User: The target is an intein N-terminal splicing region from an FCB group bacterium, possibly one domain of a larger protein.

Its sequence: MKKTLTLLILFIYTFSFAQDVKEEDQKVQTKMEQFVSQTGVIIKFTDTKLSNLKAGYIVAETRIRKLNSGDDVKYFYQIEKPGKYGSSTASVEYSDLLEVIKAFNSLKSEVDSDVSNNPDYLENKFITEDGFQLGYYVSKGKVKWYIKLEKYGSDKTLFIKDLESIDSSFAEAKSKIEELKG

The starting 68-residue minibinder: LTPQEAENMDTLRQFAEQMEYFQIQIERIIKYELPSGSLDAPIELRDNIKSLVIVKEEAVELVEKILQ

Here is the predicted structure of the unmutated complex.
């Protein structure tokens, strides 16, 4: 009786843990995934290529993806990172892109102070609802900037050497979305 | 140095910097997040270890090209 109950409890616990691991991909259902999960409707995808984003030795393709289903329209800034085992793509909805731009300006204003404080380790970042991240870490008196395309998974990080490349890519994306919106 | 040799050296330097980043994340997860009982810590640890492996593989591939 006790061994049977203990095994049942362990089975339920392990099933719940396995469910949690599976849900990591499903719990972070992005705004783009929510839009494209609709059924029984026609969904139109329209891509407008932007300038490539060079992040060190990596060249990421960028584009605006317009999604529409009837009168429902959304615009996404996409960054596609090539990788050894496949590409990774972030899709940043227009309103989130505006917040990312504001956050980038705030992070740039804070970085010099964070370096001067000479911490053993510091990380300062902005995370969208979808799990897109932009930030920096400070270690050994040096700062390293990064973009993480998705909350979970390997090979999702762009390491930034030139902040002006990021400024230009964000500005081009914002300007193009606003042009397409009319 | 030739333009290609300079580019290869810069790329190797970037690989070294990325390996350092992932190593720092792994060490911090093991030291601080795993003992705290964070449910995300094992997932993040796996993700950072896999990322480190990928960067090492890319670095080896570049060195092998240089040796040809």
């Amino acid at each position: 009786m006790k061994k049977t109950l203990t095994l049942l409890i362990l089975f339920i616990y392990t099933f719940s843990f396995a469910q949690d691991v599976k849900e990591e991909d499903q719990k972070v259902q992005t705004k783009m995934e929510q839009f494209v999960s609709q059924t029984g409707v026609i969904i139109k995808f329209t891509d407008t290529k932007l300038s490539n984003l060079k992040a060190g030795y990596i060249v990421a393709e960028t584009r605006i993806r317009k999604l529409n289903s009837g009168d429902d329209v959304k615009y996404f800034y996409q960054i596609e990172k090539p990788g050894k085992y496949g590409s990774s793509t972030a899709s940043v909805e227009y309103s989130d892109l505006l917040e990312v731009i504001k956050a980038f300006n705030s992070l740039k204003s804070e970085v010099d102070s964070d370096v001067s404080n000479n911490p053993d380790y510091l990380e300062n970042k902005f995370i969208t609802e979808d799990g897109f991240q932009l930030g920096y870490y400070v270690s050994k008196g040096k700062v390293k900037w990064y973009i993480k395309l998705e909350k979970y998974g390997s090979d999702k990080t762009l390491f930034i050497k030139d902040l002006e490349s990021i400024d230009s890519s964000f500005a081009e994306a914002k300007s193009k979305i606003e042009e397409l919106k009319g | 140095l030739t333009p290609q040799e300079a580019e290869n050296m810069d790329t190797l330097r970037q690989f070294a910097e990325q390996m350092e980043y992932f190593q720092i994340q792994i060490e911090r997860i093991i030291k601080y997040e795993l003992p705290s009982g964070s449910l995300d810590a094992p997932i993040e640890l796996r993700d950072n270890i896999k990322s480190l492996v990928i960067v090492k593989e890319e670095a080896v591939e570049l060195v092998e090209k240089i040796l040809q």

Where does the binder sit?

Advisor: Its two helices lie against target strands bearing Y137 and F159, and loops bearing Y57, K84, Y85, Y121 and K151 through D155. All structures and binding effects here are computed predictions, not experimental results. Each mutant is compared with the parent sequence, meaning the best design so far.

User: Binder Q14 touches target G56, Y57 and K161, hydrogen-bonding to the Y57 backbone, while binder D47 bonds to the target G153 backbone. What do Q14->H and D47->H do?

Advisor: This mutant is far less likely to bind, by the model. The binder shifts, and H14 loses the backbone bond, only grazing target Y57 and K161. H47 keeps its bond and adds target Y152. The loss at 14 may matter, but the edits are not separated.

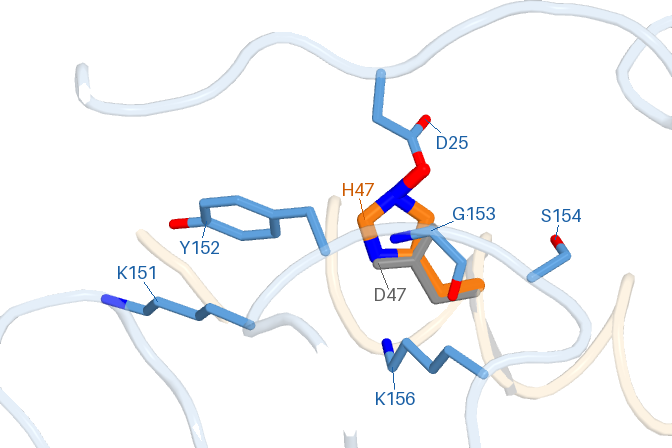
D47->H near target Y152 and G153, with the parent overlaid on the new pose, the old side chain gray, the new orange and target residues blue. Throughout, dashed lines are the polar contacts of just the one model drawn; the text goes by what most predictions agree on, which may be fewer bonds.

User: What about E20->Y with D47->F? Binder E20 forms a salt bridge with target K140, and D47 holds target G153.

Advisor: The pair is predicted to impair binding. Y20 touches target K140 and hydrogen-bonds to S139. F47 covers target Y152 through S154, but its ring cannot replace the backbone hydrogen bond, a plausible cost.

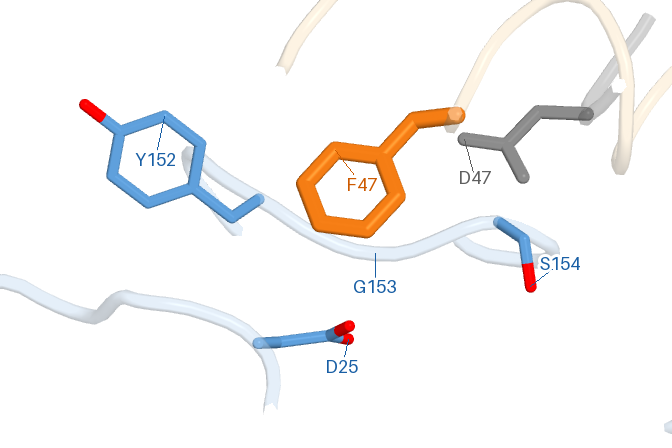
D47->F beside target Y152, G153 and S154.

User: And E17->G with I24->L? Binder E17 grazes target Y137 and K144, while I24 rests on target Y121.

Advisor: Predicted binding is about unchanged. G17 still grazes target K144, and L24 touches both Y121 and Y137, suggesting that either aliphatic side chain suits this aromatic patch. Neither edit is kept.

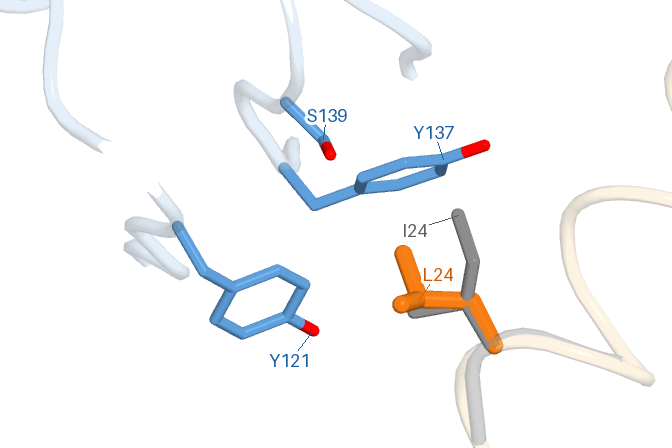
I24->L beside target Y121 and Y137.

User: Binder D40 touches and hydrogen-bonds to target Y152; E57 touches target K84 and bonds to Y85. How do D40->E and E57->D fare?

Advisor: By the model, the mutant is less likely to bind. E40 keeps its hydrogen bond and pairs with target K151, but D57 loses Y85 and scarcely reaches K84. Both charges are preserved, so side-chain length probably matters.

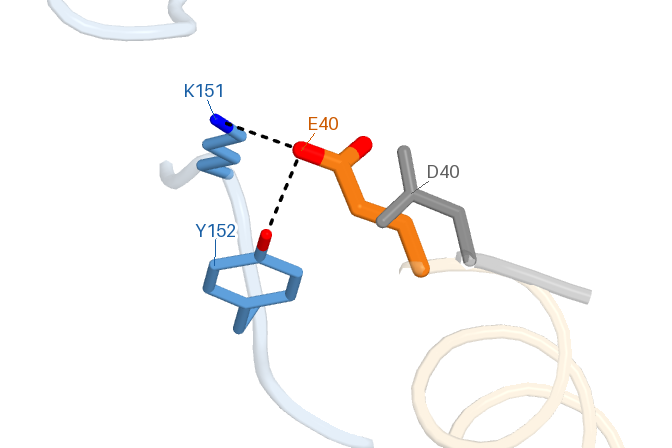
D40->E with target K151 and Y152.

User: What of E20->I and Y21->A? Binder E20 pairs with target K140, and Y21 lies against target Y137 and F159.

Advisor: They are predicted to impair binding severely. The binder cannot be placed reliably, so its new contacts are unknown. Removing a ring that spans two target aromatics is the likelier cause, though the edit at 20 may contribute.

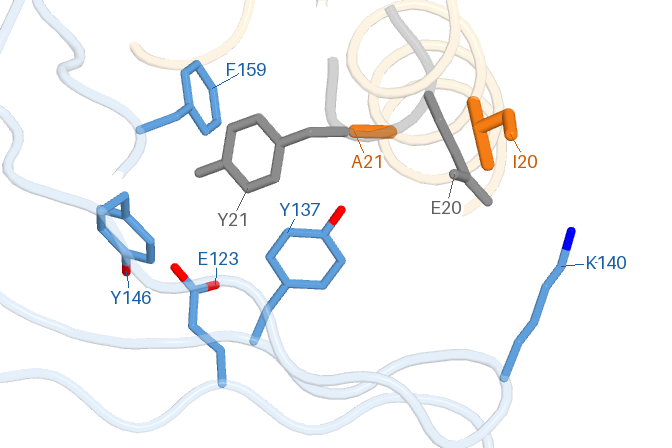
Y21->A and E20->I overlaid on the parent's pose, near target Y137, K140 and F159.

User: Binder Q18 touches target F159, and E57 engages target K84 and Y85. What happens with Q18->R and E57->Y?

Advisor: Binding becomes less likely, by the model. R18 keeps F159 and bonds to target Y57, but brings its positive charge near target K81. The binder's new tyrosine touches K84 without bonding to Y85. Either drawback could be responsible.

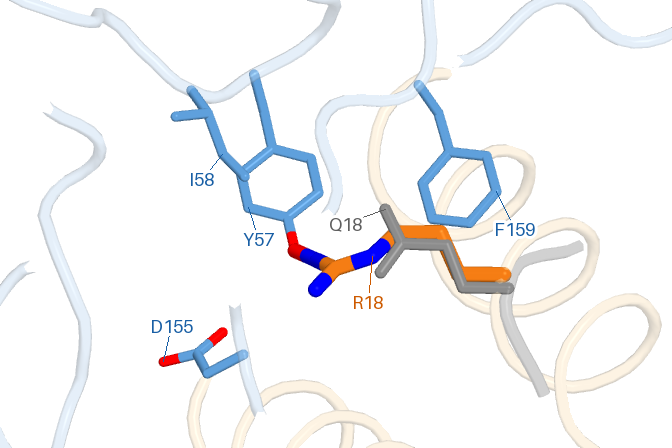
Q18->R near target Y57 and F159.

User: Binder F22 rests on target F159, while R46 has no consistent target partner. How do F22->H and R46->E fare?

Advisor: Predicted binding stays about the same, and neither edit is kept. H22 only skims F159, and E46 remains free of the target. A looser contact at 22 seems tolerable, unless the edit at 46 offsets it.

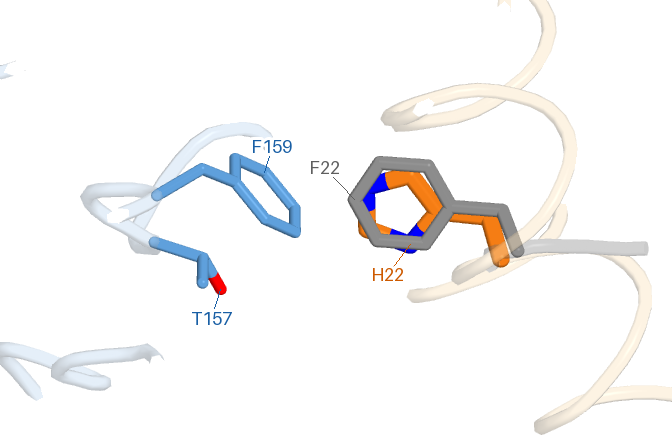
F22->H beside target T157 and F159.

User: What about Q14->Y alone, replacing the glutamine against target G56, Y57 and K161?

Advisor: This edit is predicted to impair binding. Y14 touches target A55, G56, Y57 and F159, bonding to the backbones of A55 and F159 instead of Y57. The broader contact apparently does not make up for the original bond.

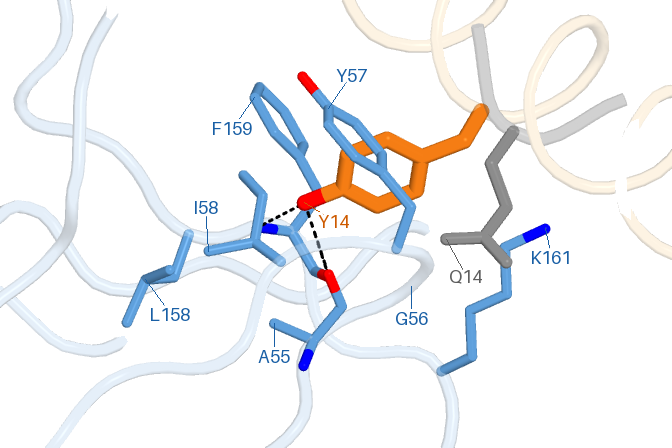
Q14->Y near target A55, G56, Y57 and F159.

User: Binder Q18 touches target F159, while E44 has no stable target partner. What do Q18->N and E44->L do?

Advisor: The mutant is more likely to bind, by the model, and becomes the parent sequence. N18 keeps F159, and L44 settles against target Y152. Covering that ring with a nonpolar side chain may help, although N18 could share the credit. Binder E20 loses its salt bridge to target K140, which therefore seems dispensable.

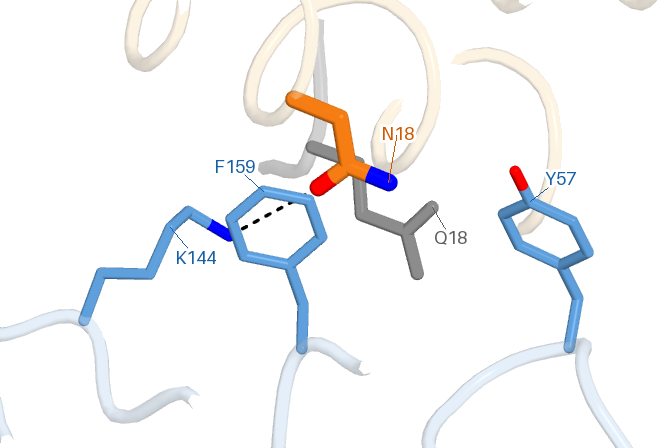
Q18->N near target Y57 and F159.

User: And R46->T with D47->N? Binder R46 makes no lasting target contact, and D47 bonds to the target G153 backbone.

Advisor: Binding is about as likely as before, by the model, so the parent sequence stays. T46 remains unengaged, and N47 preserves the bond. A small polar group seems to matter more at 47 than a charge.

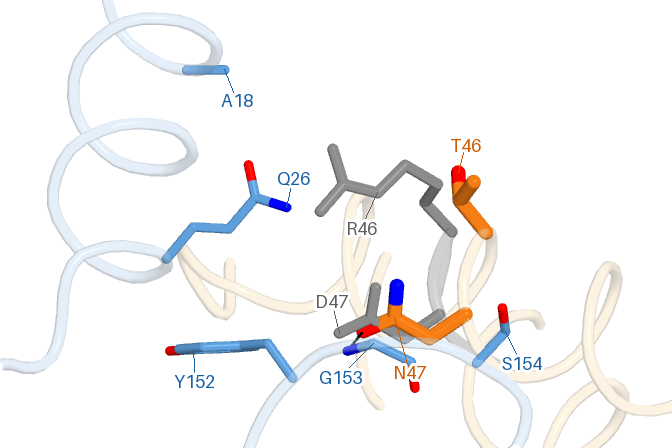
D47->N and R46->T, with target Y152, G153 and S154.

User: How about Q14->E, at the position touching target G56, Y57 and K161?

Advisor: Predicted binding holds level, and the edit is not kept. E14 loses K161 but retains G56, Y57 and the backbone bond. Both ring substitutions lose that bond, so glutamine's shape and reach may be what counts.

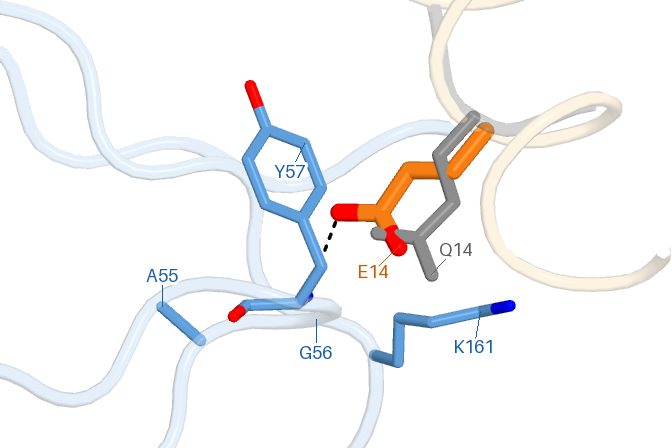
Q14->E beside target G56, Y57 and K161.

User: Binder F15 leans on target Y57. What does F15->M do?

Advisor: It is predicted to improve binding and joins the parent sequence. M15 touches the same tyrosine, so the contacts do not explain the gain. A flexible side chain may simply fit the ring better.

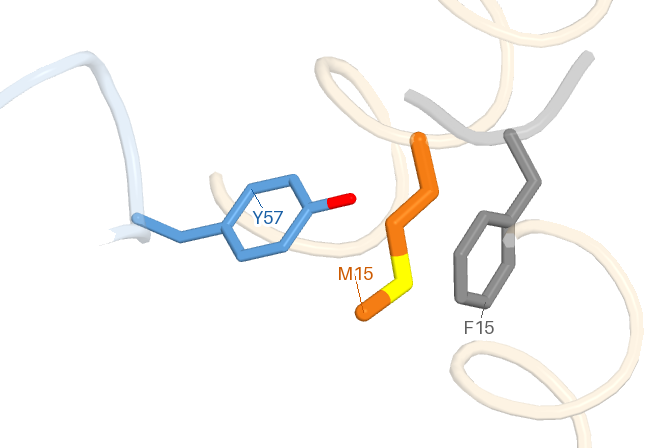
F15->M against target Y57.

User: What about F22->Y and V55->L? Binder F22 touches target F159, and V55 grazes target Y57.

Advisor: Together they make binding more likely, by the model, and both carry forward. Y22 still rests on F159, and L55 only brushes Y57. The unchanged contacts reveal neither the reason nor which edit helps.

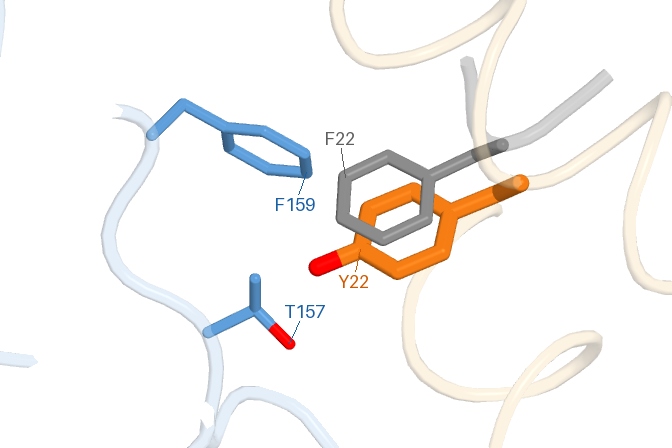
F22->Y beside target T157 and F159.

User: Binder Y22 touches target F159, while E58 now lies against target K84, near the negative D155. How do Y22->N and E58->W fare?

Advisor: They are predicted to impair binding. N22 lets go of F159, while W58 touches target G83 and K84. Losing the aromatic contact entirely may outweigh any relief of repulsion, or tryptophan may suit this loop poorly.

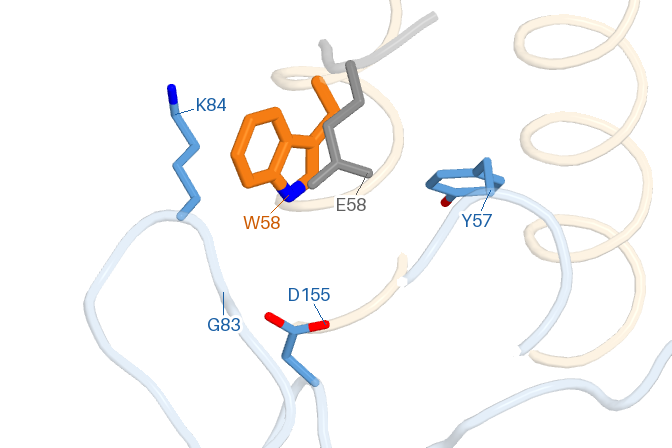
E58->W near target G83, K84 and D155.

User: And P42->E, where the binder's proline has no regular target partner?

Advisor: Predicted binding hardly moves. E42 finds no partner either, which probably explains the indifference, and the parent sequence keeps its proline.

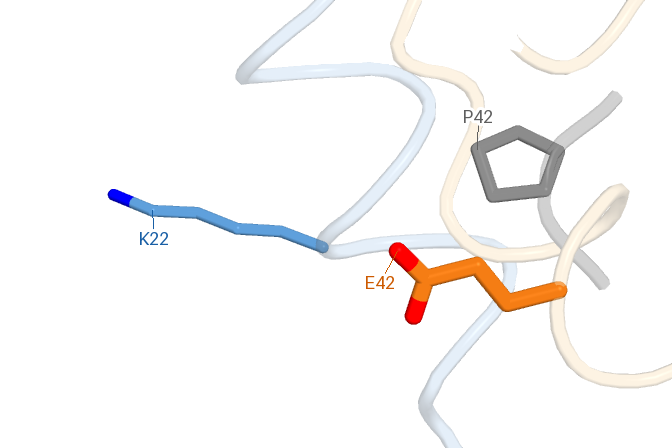
P42->E with target K22.

User: Binder Q25 hydrogen-bonds to target Y121, and R46 is unengaged. What do Q25->K and R46->L do?

Advisor: By the model, the mutant is about equally likely to bind, and it is not adopted. L46 stays free. K25 trades Y121 for a salt bridge with target E123 but approaches target K125, so gains and costs may cancel.

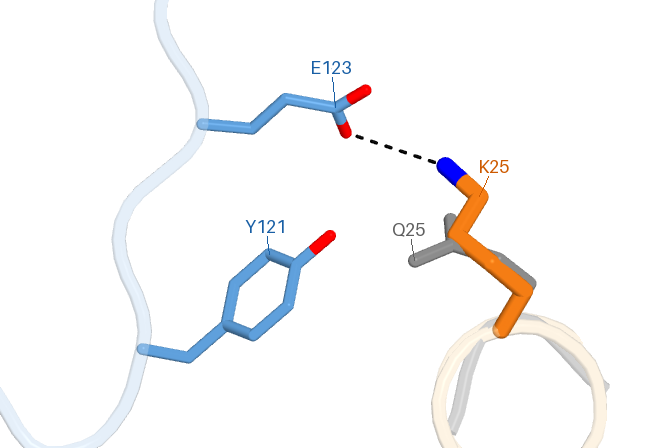
Q25->K near target Y121 and E123.

User: What of L55->F with E61->R? Binder L55 brushes target Y57, and E61 forms a salt bridge with target K84.

Advisor: This combination is predicted to impair binding. F55 only skims target Y57, D155 and F159, and R61 has no stable partner. Binder E57 takes over the K84 salt bridge but loses its bond to target Y85. Reversing a charge beside lysine is a plausible cause, though the bulk at 55 may contribute.

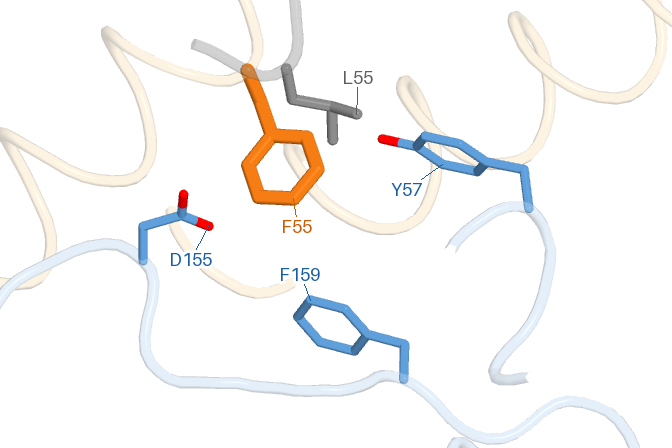
L55->F near target Y57, D155 and F159.

User: Binder I24 rests on target Y121, while R46 remains free. What about I24->P with R46->T?

Advisor: The mutant is less likely to bind, by the model. P24 touches target Y137 instead of Y121, and T46 stays unengaged. Since an earlier mutant tolerates T46, suspicion falls on proline, which lacks the backbone hydrogen that helps hold a helix together.

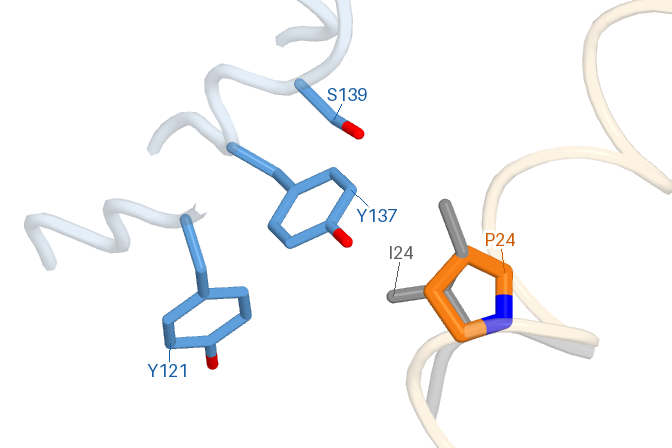
I24->P beside target Y121 and Y137.

User: Which design comes out best overall?

Advisor: The one carrying F15->M, Q18->N, F22->Y, E44->L and V55->L. By the model, it is far more likely to bind than the start, and its interface is confidently predicted.

Its sequence: LTPQEAENMDTLRQMAENMEYYQIQIERIIKYELPSGSLDAPILLRDNIKSLVILKEEAVELVEKILQ

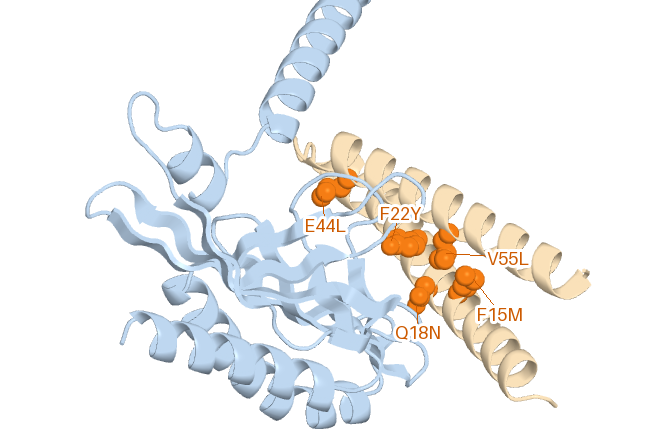
The final complex, with the target pale blue, the binder pale orange and side chains that differ from the start as orange spheres.

User: What does this target want from a binder?

Advisor: On the binder's first helix, the predictions favor glutamine or glutamate at 14 to reach the target Y57 backbone, and methionine at 15 against that ring. They favor N18, Y21 and Y22 around target F159, and isoleucine or leucine at 24 on target Y121.

On the second helix, they favor D40, I43 and L44 around target Y152, aspartate or asparagine at 47 for the target G153 backbone, and glutamates at 57 and 61 facing target K84 and Y85. Binder positions 42 and 46 appear permissive.

The predictions argue against rings at binder 14 or 47, stripping the ring from 21, proline at 24, positive charge at 18 or 61, and losing the bond to target Y85. Most of these preferences rest on paired edits, so those at 14 and 15 have the most direct support.